# Side-chain substitutions in a minibinder against HycI

The target is the archaeal hydrogenase maturation peptidase HycI.

Target sequence: MKILMGIGNELRGDDAIGIYVAKNFKKKGWHVIQAGQVPEDFTSEIKKLRPELLVLVDAALMGLEPGEIRIVPVEKIPTVAFSTHGMPLSFFIHYVEDFVEKVVLIGIQPEQMEFGMKISPRVMKSAQWLLSILSEERWEEINTL

Starting binder sequence: SEEQLRRMNRLFRGEVSPNFLEVFLSIIIKTLGREPTPEELREYVSKMKEYMREQERRYGFPR

The predicted pose of the binder on its target:
């Protein structure tokens, strides 16, 4: 079985995009977690399920145009700024790798993250594309950072 | 250990979740191959706090 985990802050514009993806994703054989800003609070659930794949979706400042999507290799996490959350993603991933066969981190470049703003049109369009890719499991169509 | 988790919680001043503490201590033990000393624990917590502040500063300035 597989897990999709959405990470972000729904109160800050495009920082909500990971949660948006999680809320709108449904596929047989997948379990969805809306982690908010605290993925580490869900490690017991992940350990119990022992998924073959854990996919993380989060807004990521990658130095790209708004709406760009990348798979972020673990080694490149220090070069990227992610949504404000409790535990840094590199530490979270390092921990869960002991009981998850594969972890994939997907970053979506935000346009704006001001408090109270909605998700911007470009970022929304990109997330909708990502939803179709994830549903069809077309991993080769997502560029790596 | 429970004693190390309580010590770490005090060093974080209760500002992180129990799950955060468990995961972080697990990583420290894996890195060292043993339980950390109290001084090592303080050093790891201090470095983690600074890292978290730096990530927050970086994320707060999109271009």
């Amino acid at each position: 079985m597989k897990i999709l985990m959405g990470i972000g802050n729904e109160l800050r514009g495009d920082d909500a995009i990971g949660i948006y993806v999680a809320k709108n994703f449904k596929k047989k054989g997948w379990h969805v977690i809306q982690a908010g800003q605290v993925p580490e609070d869900f490690t017991s659930e992940i350990k119990k399920l022992r998924p073959e794949l854990l996919v993380l979706v989060d807004a990521a400042l990658m130095g790209l145009e708004p709406g760009e999507i990348r798979i972020v290799p673990v080694e490149k996490i220090p070069t990227v700024a992610f949504s404000t959350h409790g535990m840094p993603l590199s530490f979270f991933i390092h921990y869960v790798e002991d009981f998850v066969e594969k972890v994939v981190l997907i970053g979506i470049q935000p346009e704006q993250m001001e408090f109270g703003m909605k998700i911007s049109p470009r970022v929304m369009k990109s997330a909708q594309w990502l939803l179709s890719i994830l549903s069809e499991e077309r991993w080769e169509e997502i560029n790596t950072l | 250990s429970e004693e190390q988790l309580r010590r770490m919680n005090r060093l974080f001043r209760g500002e992180v979740s129990p799950n955060f503490l468990e995961v972080f201590l697990s990583i420290i033990i894996k890195t060292l191959g043993r339980e950390p000393t109290p001084e090592e624990l303080r050093e790891y917590v201090s470095k983690m706090k600074e890292y978290m502040r730096e990530q927050e500063r970086r994320y707060g300035f999109p271009r």

All structures and binding outcomes described here are computational predictions, and none has been measured.

## The second helix and the C-terminal loop

The binder is first altered by Phe24Tyr, Ile27Leu, Gln55Phe and Tyr59Phe, and its predicted grip on the target is greatly loosened. Binder Tyr59 hydrogen-bonds to target Asp15 and lies against Leu61, Ala81, Phe82, Ser83 and Met113, whereas phenylalanine, lacking the hydroxyl, keeps only Ala81. Leu27 loses target His94 and the binder shifts, so no single cause can be assigned. The starting design remains the template, the best design so far, on which each candidate is built.

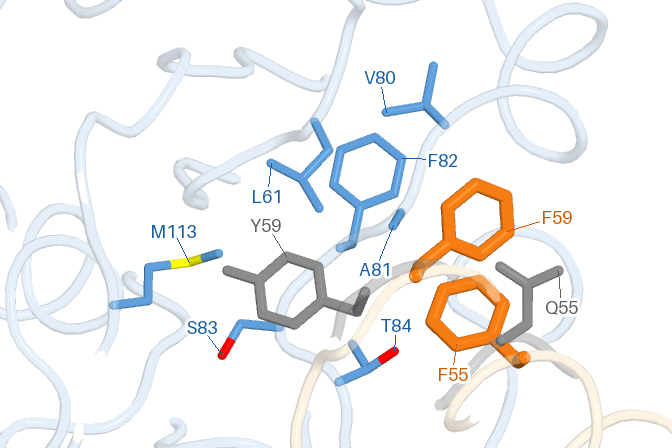
Tyr59Phe and Gln55Phe near target Ala81, Phe82 and Met113, with old side chains gray, new ones orange and target residues blue. Here and below, any dashes link polar atoms that lie close in one sampled model; the text goes by what most predictions agree on, which may be fewer bonds.

Of the template and a candidate carrying Val23Leu, Tyr59Arg and Pro62Arg, the better predicted binder is by far the template. Arg59 forms a salt bridge with target Asp15 but gives up Leu61, and Arg62 loses the proline's contact with target Met113. The new charge pair may not repay the lost packing.

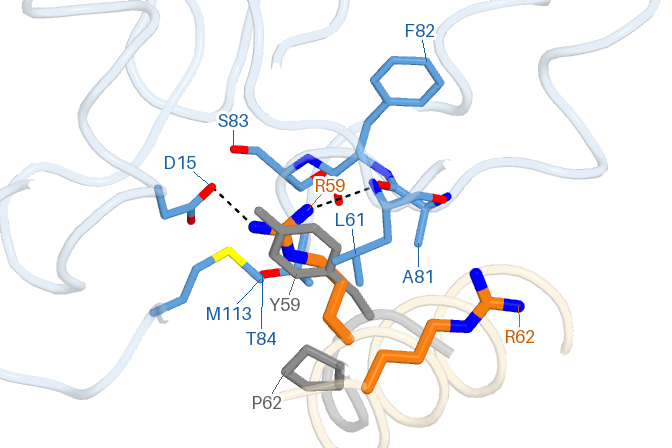
Tyr59Arg and Pro62Arg near target Asp15, Leu61 and Met113.

Under Arg57Phe, the computed affinity moves downward. Neither side chain holds a lasting contact with the target, so the effect is presumably indirect. Binder Arg58 loses its hydrogen bonds to the backbone of target Pro78 and Thr79, but the contacts offer no clear explanation.

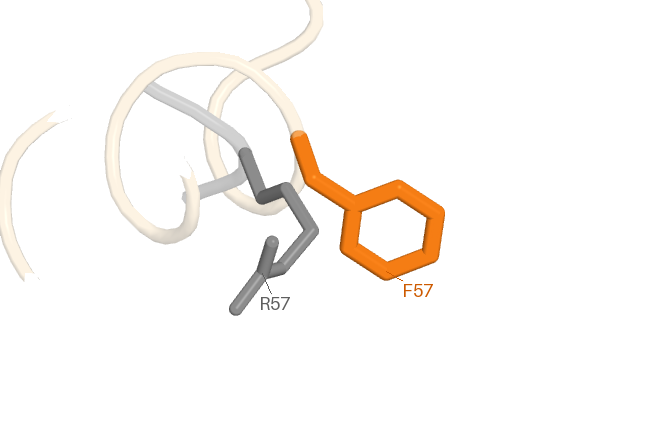
Arg57Phe, with no target residue near enough to be drawn.

With Ser17Asn, Phe20Pro, Val23Met and Arg58Met, predicted binding weakens sharply. The candidate cannot be placed reliably on the target. In the template, Ser17 hydrogen-bonds to target Asp41, and Phe20 rests on target Glu40, Gly86 and Met87. Proline removes that aromatic ring and may disturb the helix, which makes it a plausible but unproven cause.

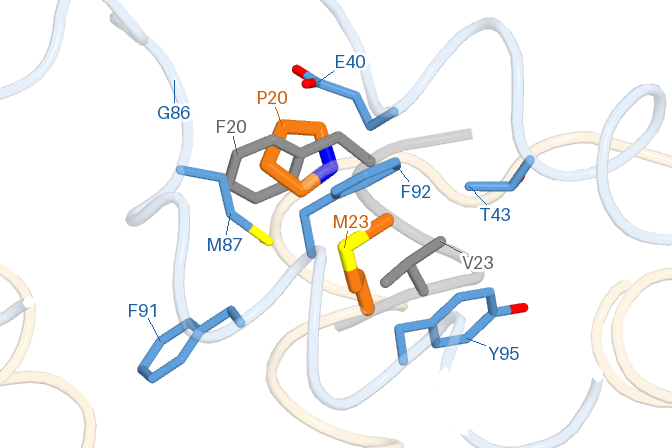
Val23Met and Phe20Pro near target Glu40, Met87 and Tyr95.

Ile27His likely makes the design a tighter binder than the template. Isoleucine touches target Phe91, His94 and Tyr95, and histidine only Phe91, but the binder settles differently. Val23 reaches target Phe91, Met48 reaches target Met87, and Lys30 hydrogen-bonds to the backbone of target His94. The gain may come from this repositioning, even though the hydrogen bonds of binder Arg58 are lost. Ile27His is carried forward.

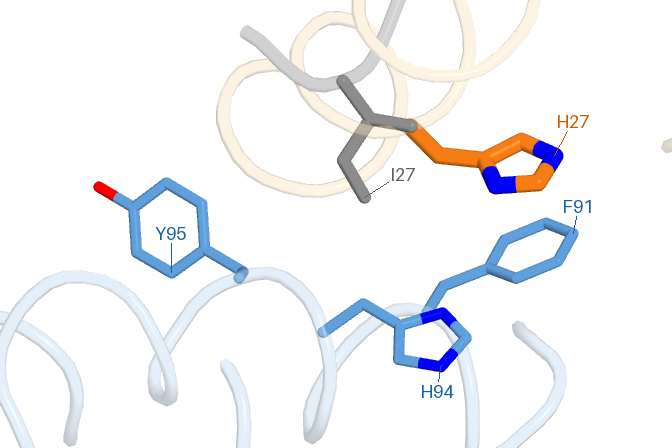
Ile27His beside target Phe91, His94 and Tyr95.

The binder with Ser17His, Glu22Phe, Val23Leu and Phe61Tyr is expected to bind far less avidly than the template. His17 preserves the hydrogen bond to target Asp41, and Phe22 lies against target Tyr95. Leu23, however, exchanges target Met87 and Phe91 for Glu40 and Phe92, and binder Ser26 leaves target Tyr95. Leucine may fit less well than the smaller valine, although it is not tested alone.

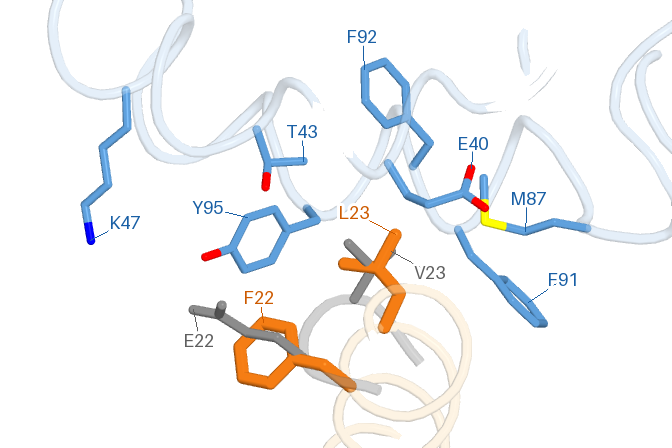
Val23Leu and Glu22Phe near target Met87, Phe91, Phe92 and Tyr95.

## The target surface around Ser44 and Met87

The binder is altered by Asn19Asp, Ser26His and Met48Asn, and its modelled grip is thereby tightened. Where Asn19 only rests on target Asp41, aspartate adds hydrogen bonds to the backbones and side chains of target Thr43 and Ser44, whose amide and hydroxyl groups are natural partners for a carboxylate. His26 adds a hydrogen bond to target Asp98. Asn48 trades packing against target Pro88 and Phe91 for a bond to the Gly86 backbone, and binder Tyr51 now bonds to target Thr84. All three substitutions enter the template and share the credit.

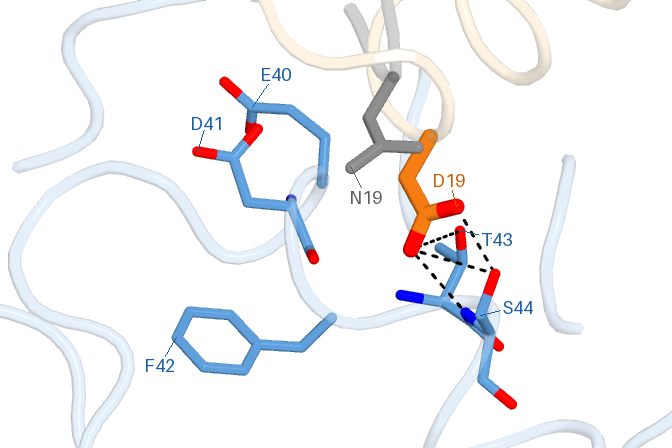
Asn19Asp beside target Asp41, Thr43 and Ser44.

Between the template and the Phe24Trp candidate, the prediction strongly favors the template. Both rings lie against target Met87 and Phe91, while binder Asn48 loses target Met87 and binder Met52 gains target His85. These modest changes hardly explain so large a loss, though the bulkier indole may crowd the site.

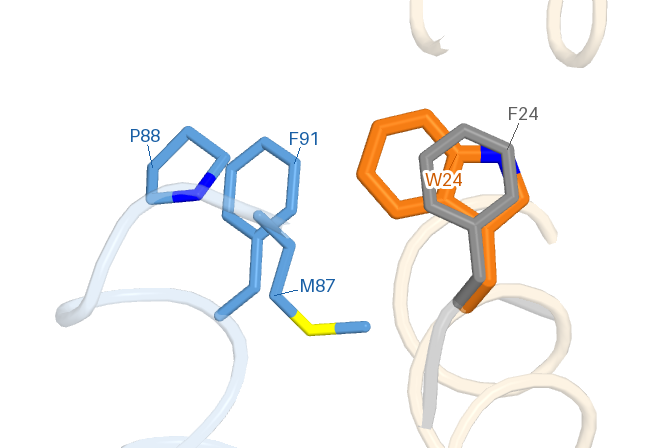
Phe24Trp beside target Met87, Pro88 and Phe91.

Under Asp19Lys, Met52Lys and Gly60Ser, the predicted affinity falls. Lys19 retains only a hydrogen bond to target Ser44, probably because its ammonium group cannot accept bonds as a carboxylate does. Lys52 loses target Gly86, and Ser60 loses the glycine's backbone bond to target Arg12, so each substitution could contribute.

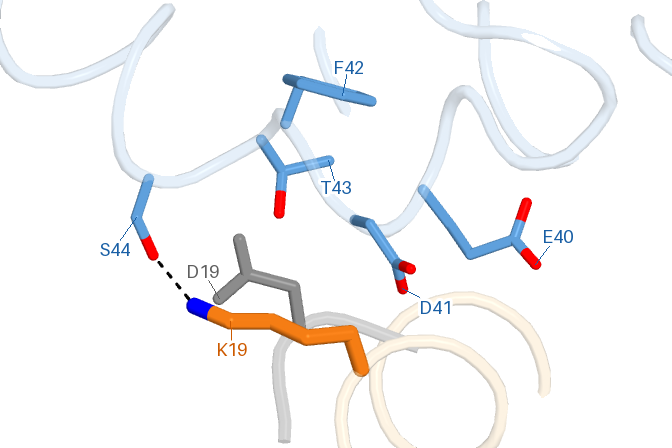
Asp19Lys beside target Asp41, Thr43 and Ser44.

With Asp19Asn, Asn48Met and Pro62Arg, computed binding weakens. The two reversions restore the earlier packing but remove the hydrogen bonds to target Thr43, Ser44 and Gly86, and binder Tyr51 releases target Thr84. Position 62 only grazes the target with either side chain, which suggests that the polar pair at binder positions 19 and 48 matters more.

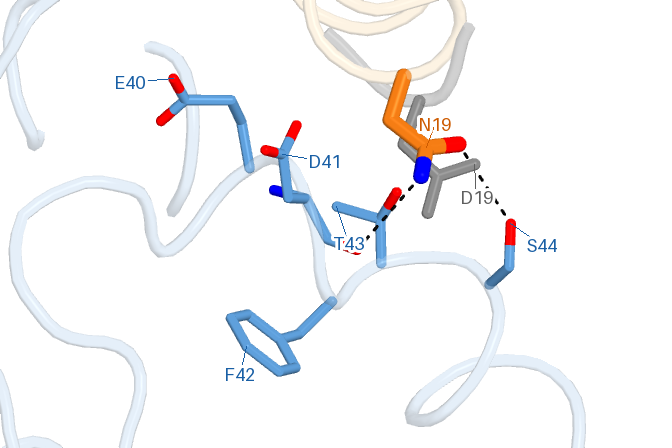
Asp19Asn beside target Asp41, Thr43 and Ser44.

Asp19Arg, Phe24Trp and Lys30Tyr likely make the design a much looser binder. No dependable bound arrangement emerges, so the new contacts are unknown. The candidate combines a tryptophan that is already unfavorable alone with the loss of the carboxylate facing target Thr43 and Ser44, and both may play a part.

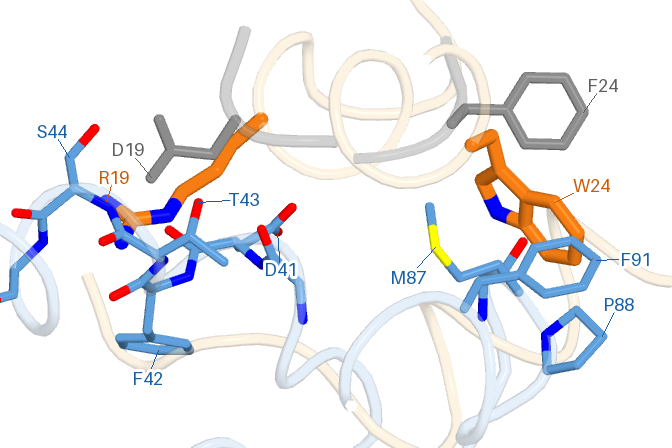
Asp19Arg and Phe24Trp laid onto the template's pose, near target Thr43, Ser44, Met87 and Phe91.

The binder with Phe24Leu, His26Ser and Glu54Arg is expected to bind about as avidly as the template, which is retained. Leu24 keeps target Phe91 but not Met87, Ser26 keeps target Tyr95 but not Asp98, and position 54 stays out of steady contact. Binder Lys30 regains its bond to the backbone of target His94. The lost contacts seem either dispensable or compensated.

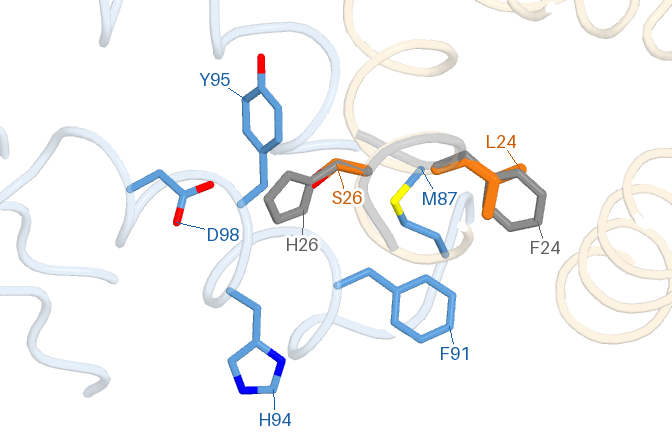
Phe24Leu and His26Ser near target Met87, Phe91, Tyr95 and Asp98.

## The target loop from Phe82 to Gly86

The binder is altered by Phe24Trp, Lys30Arg and Tyr59Arg, and its predicted grip is greatly loosened. Arg59 forms a salt bridge with target Asp15 and bonds to the target backbone at Ala59, Ala81 and Phe82, while Arg30 leans on target His94. These additions apparently fail to offset the tryptophan, and binder Asp19 also loses its bond to the side chain of target Thr43.

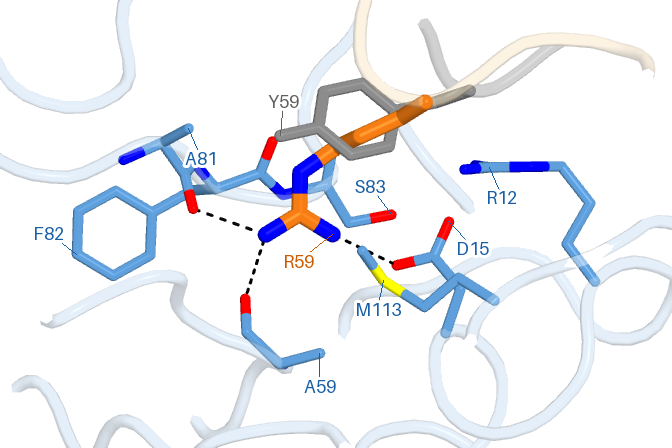
Tyr59Arg near target Asp15, Ala59, Ala81 and Phe82.

Of the template and a candidate with Gln55Arg, Glu56Gly, Arg57Phe and Tyr59Phe, the better predicted binder is the candidate. Arg55 keeps the glutamine's bonds to the backbone of target Phe82 and Thr84 and adds packing against His85. Gly56 largely withdraws from that histidine, while binder Phe57 and Tyr51 move against it, Phe57 also covering target Gly86. Phe59 lets go of target Arg12 and Met113.

Enclosing target His85 thus seems worth more than those outlying contacts. Since Arg57Phe alone is unfavorable in the starting design, its role probably depends on context, perhaps on the flexibility of the neighboring glycine. All four substitutions are carried forward.

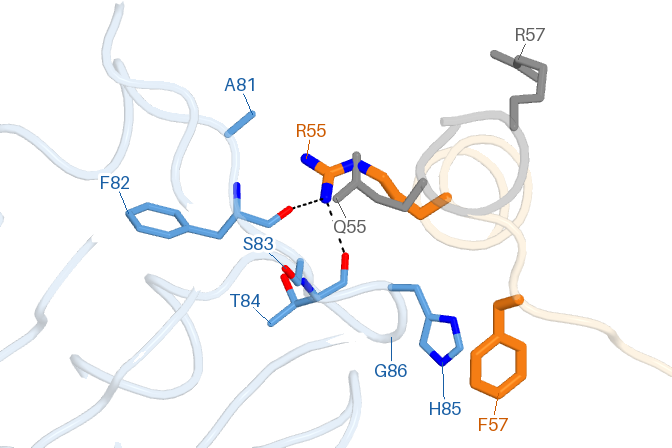
Gln55Arg and Arg57Phe near target Phe82, Thr84, His85 and Gly86.

## The binding faces of the second and third helices

Under Asp19Glu, His26Met, Arg55Asn and Arg63Lys, the modelled affinity drops steeply. Glu19 keeps the charge and a bond to target Ser44 but loses Thr43 and the backbone bonds, suggesting that side-chain length matters here. Met26 makes no bond to target Asp98, and the short Asn55 no longer bonds to the backbone of target Phe82 and Thr84. These losses cannot be separated.

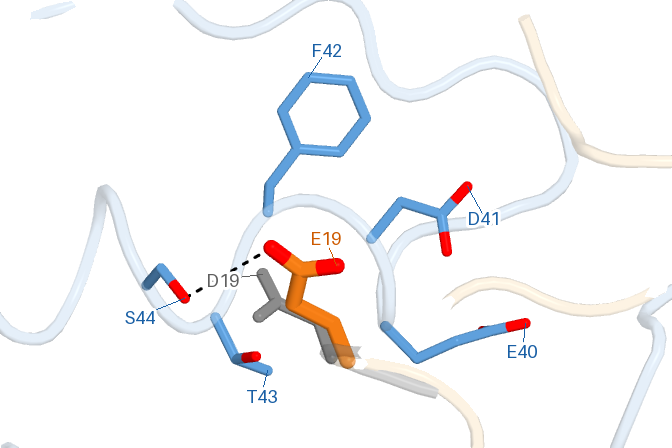
Asp19Glu beside target Asp41, Thr43 and Ser44.

With Phe24Glu, predicted binding weakens severely. The binder's position on the target becomes uncertain. Phenylalanine lies against the nonpolar side chains of target Met87 and Phe91, where a carboxylate would presumably shed water without finding a polar partner.

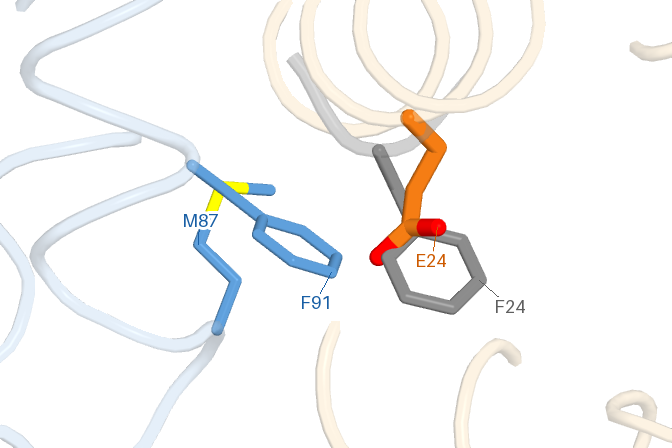
Phe24Glu beside target Met87 and Phe91.

Phe20His, His26Phe, Arg55Gln and Phe57Arg likely yield a looser binder than the template. His20 keeps the phenylalanine's packing and adds a hydrogen bond to target Glu40, while Phe26 touches target Asp98 without bonding to it. The binder shifts, Gln55 and Arg57 disengage from target His85, and Tyr51 loses its bonds to target Thr84. Release of this target loop is a plausible cause.

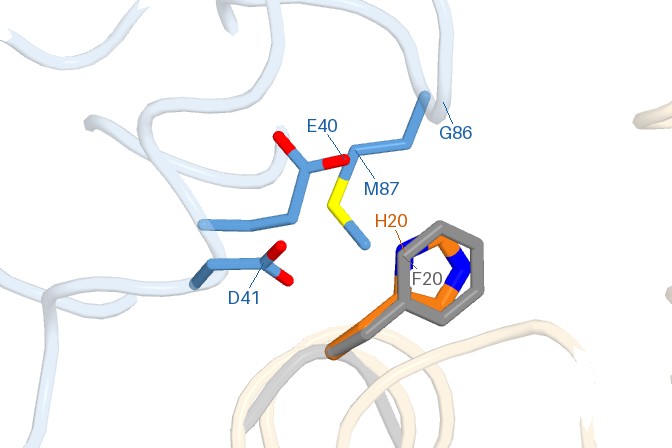
Phe20His near target Glu40, Gly86 and Met87.

The binder with Tyr51Val is expected to bind less avidly than the template. Tyrosine hydrogen-bonds to target Thr84 and the Met87 backbone and lies along the target from His85 to Pro88. Valine keeps none of these contacts, and binder Arg55 also loses its bond to target Phe82. This single substitution points to a need for the tyrosine's reach, ring or hydroxyl.

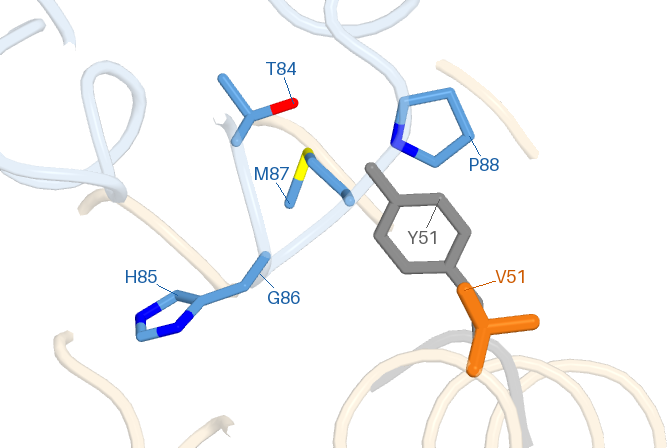
Tyr51Val beside target Thr84, His85, Gly86, Met87 and Pro88.

The binder is altered by His27Phe, Arg55Val and Arg63Val, and its computed grip is much loosened. Phe27 still meets target Phe91, and position 63 remains free. Val55 cannot make the arginine's hydrogen bonds, and binder Tyr51 and Phe57 both leave target His85. The loss probably reflects disruption of this cluster, which new contacts from binder Phe59 to target Arg12 and Asp15 do not make up for.

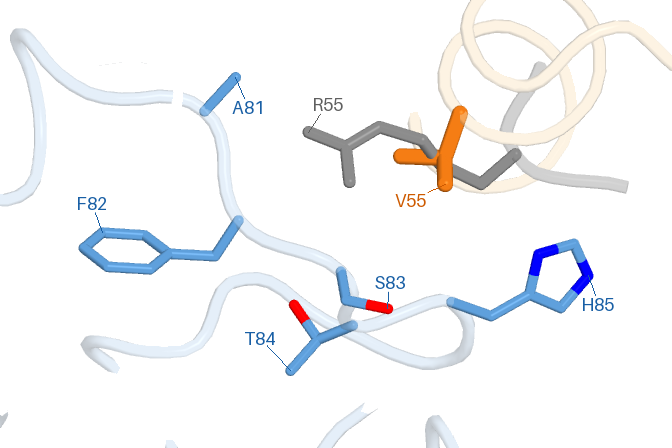
Arg55Val near target Phe82, Thr84 and His85.

## The interface as a whole

The best design carries Asn19Asp, Ser26His, Ile27His, Met48Asn, Gln55Arg, Glu56Gly, Arg57Phe and Tyr59Phe. Its interface is modelled with confidence, and it is predicted to bind far better than the starting design.

Final binder sequence: SEEQLRRMNRLFRGEVSPDFLEVFLHHIIKTLGREPTPEELREYVSKNKEYMRERGFRFGFPR

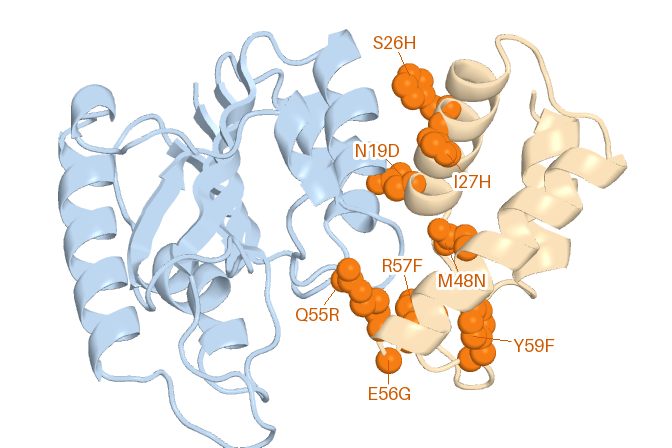
The final complex, with the target pale blue, the binder pale orange and side chains that differ from the start as orange spheres.

The predictions favor a binder that covers target Met87, Phe91 and Tyr95 with closely fitted, mostly nonpolar side chains: Phe20, Val23, Phe24 and His27. At binder position 24, leucine appears tolerable, whereas the bulk of tryptophan and the charge of glutamate are strongly disfavored. Candidates that enlarge Val23 also fare poorly, though always alongside other substitutions.

Around this patch, the predictions favor well-placed hydrogen bonds, many of them to the target backbone. Binder position 19 is best served by a short carboxylate facing target Thr43 and Ser44, and candidates with a longer, neutral or positive residue there all lose ground. The target loop from Phe82 to Pro88 is best held by binder Asn48, Tyr51 and Arg55, with Phe57 against target His85, and short side chains at binder positions 51 and 55 are best avoided. By comparison, the bond from binder His26 to target Asp98 appears replaceable, and a salt bridge from binder position 59 to target Asp15 rescues neither candidate that makes it.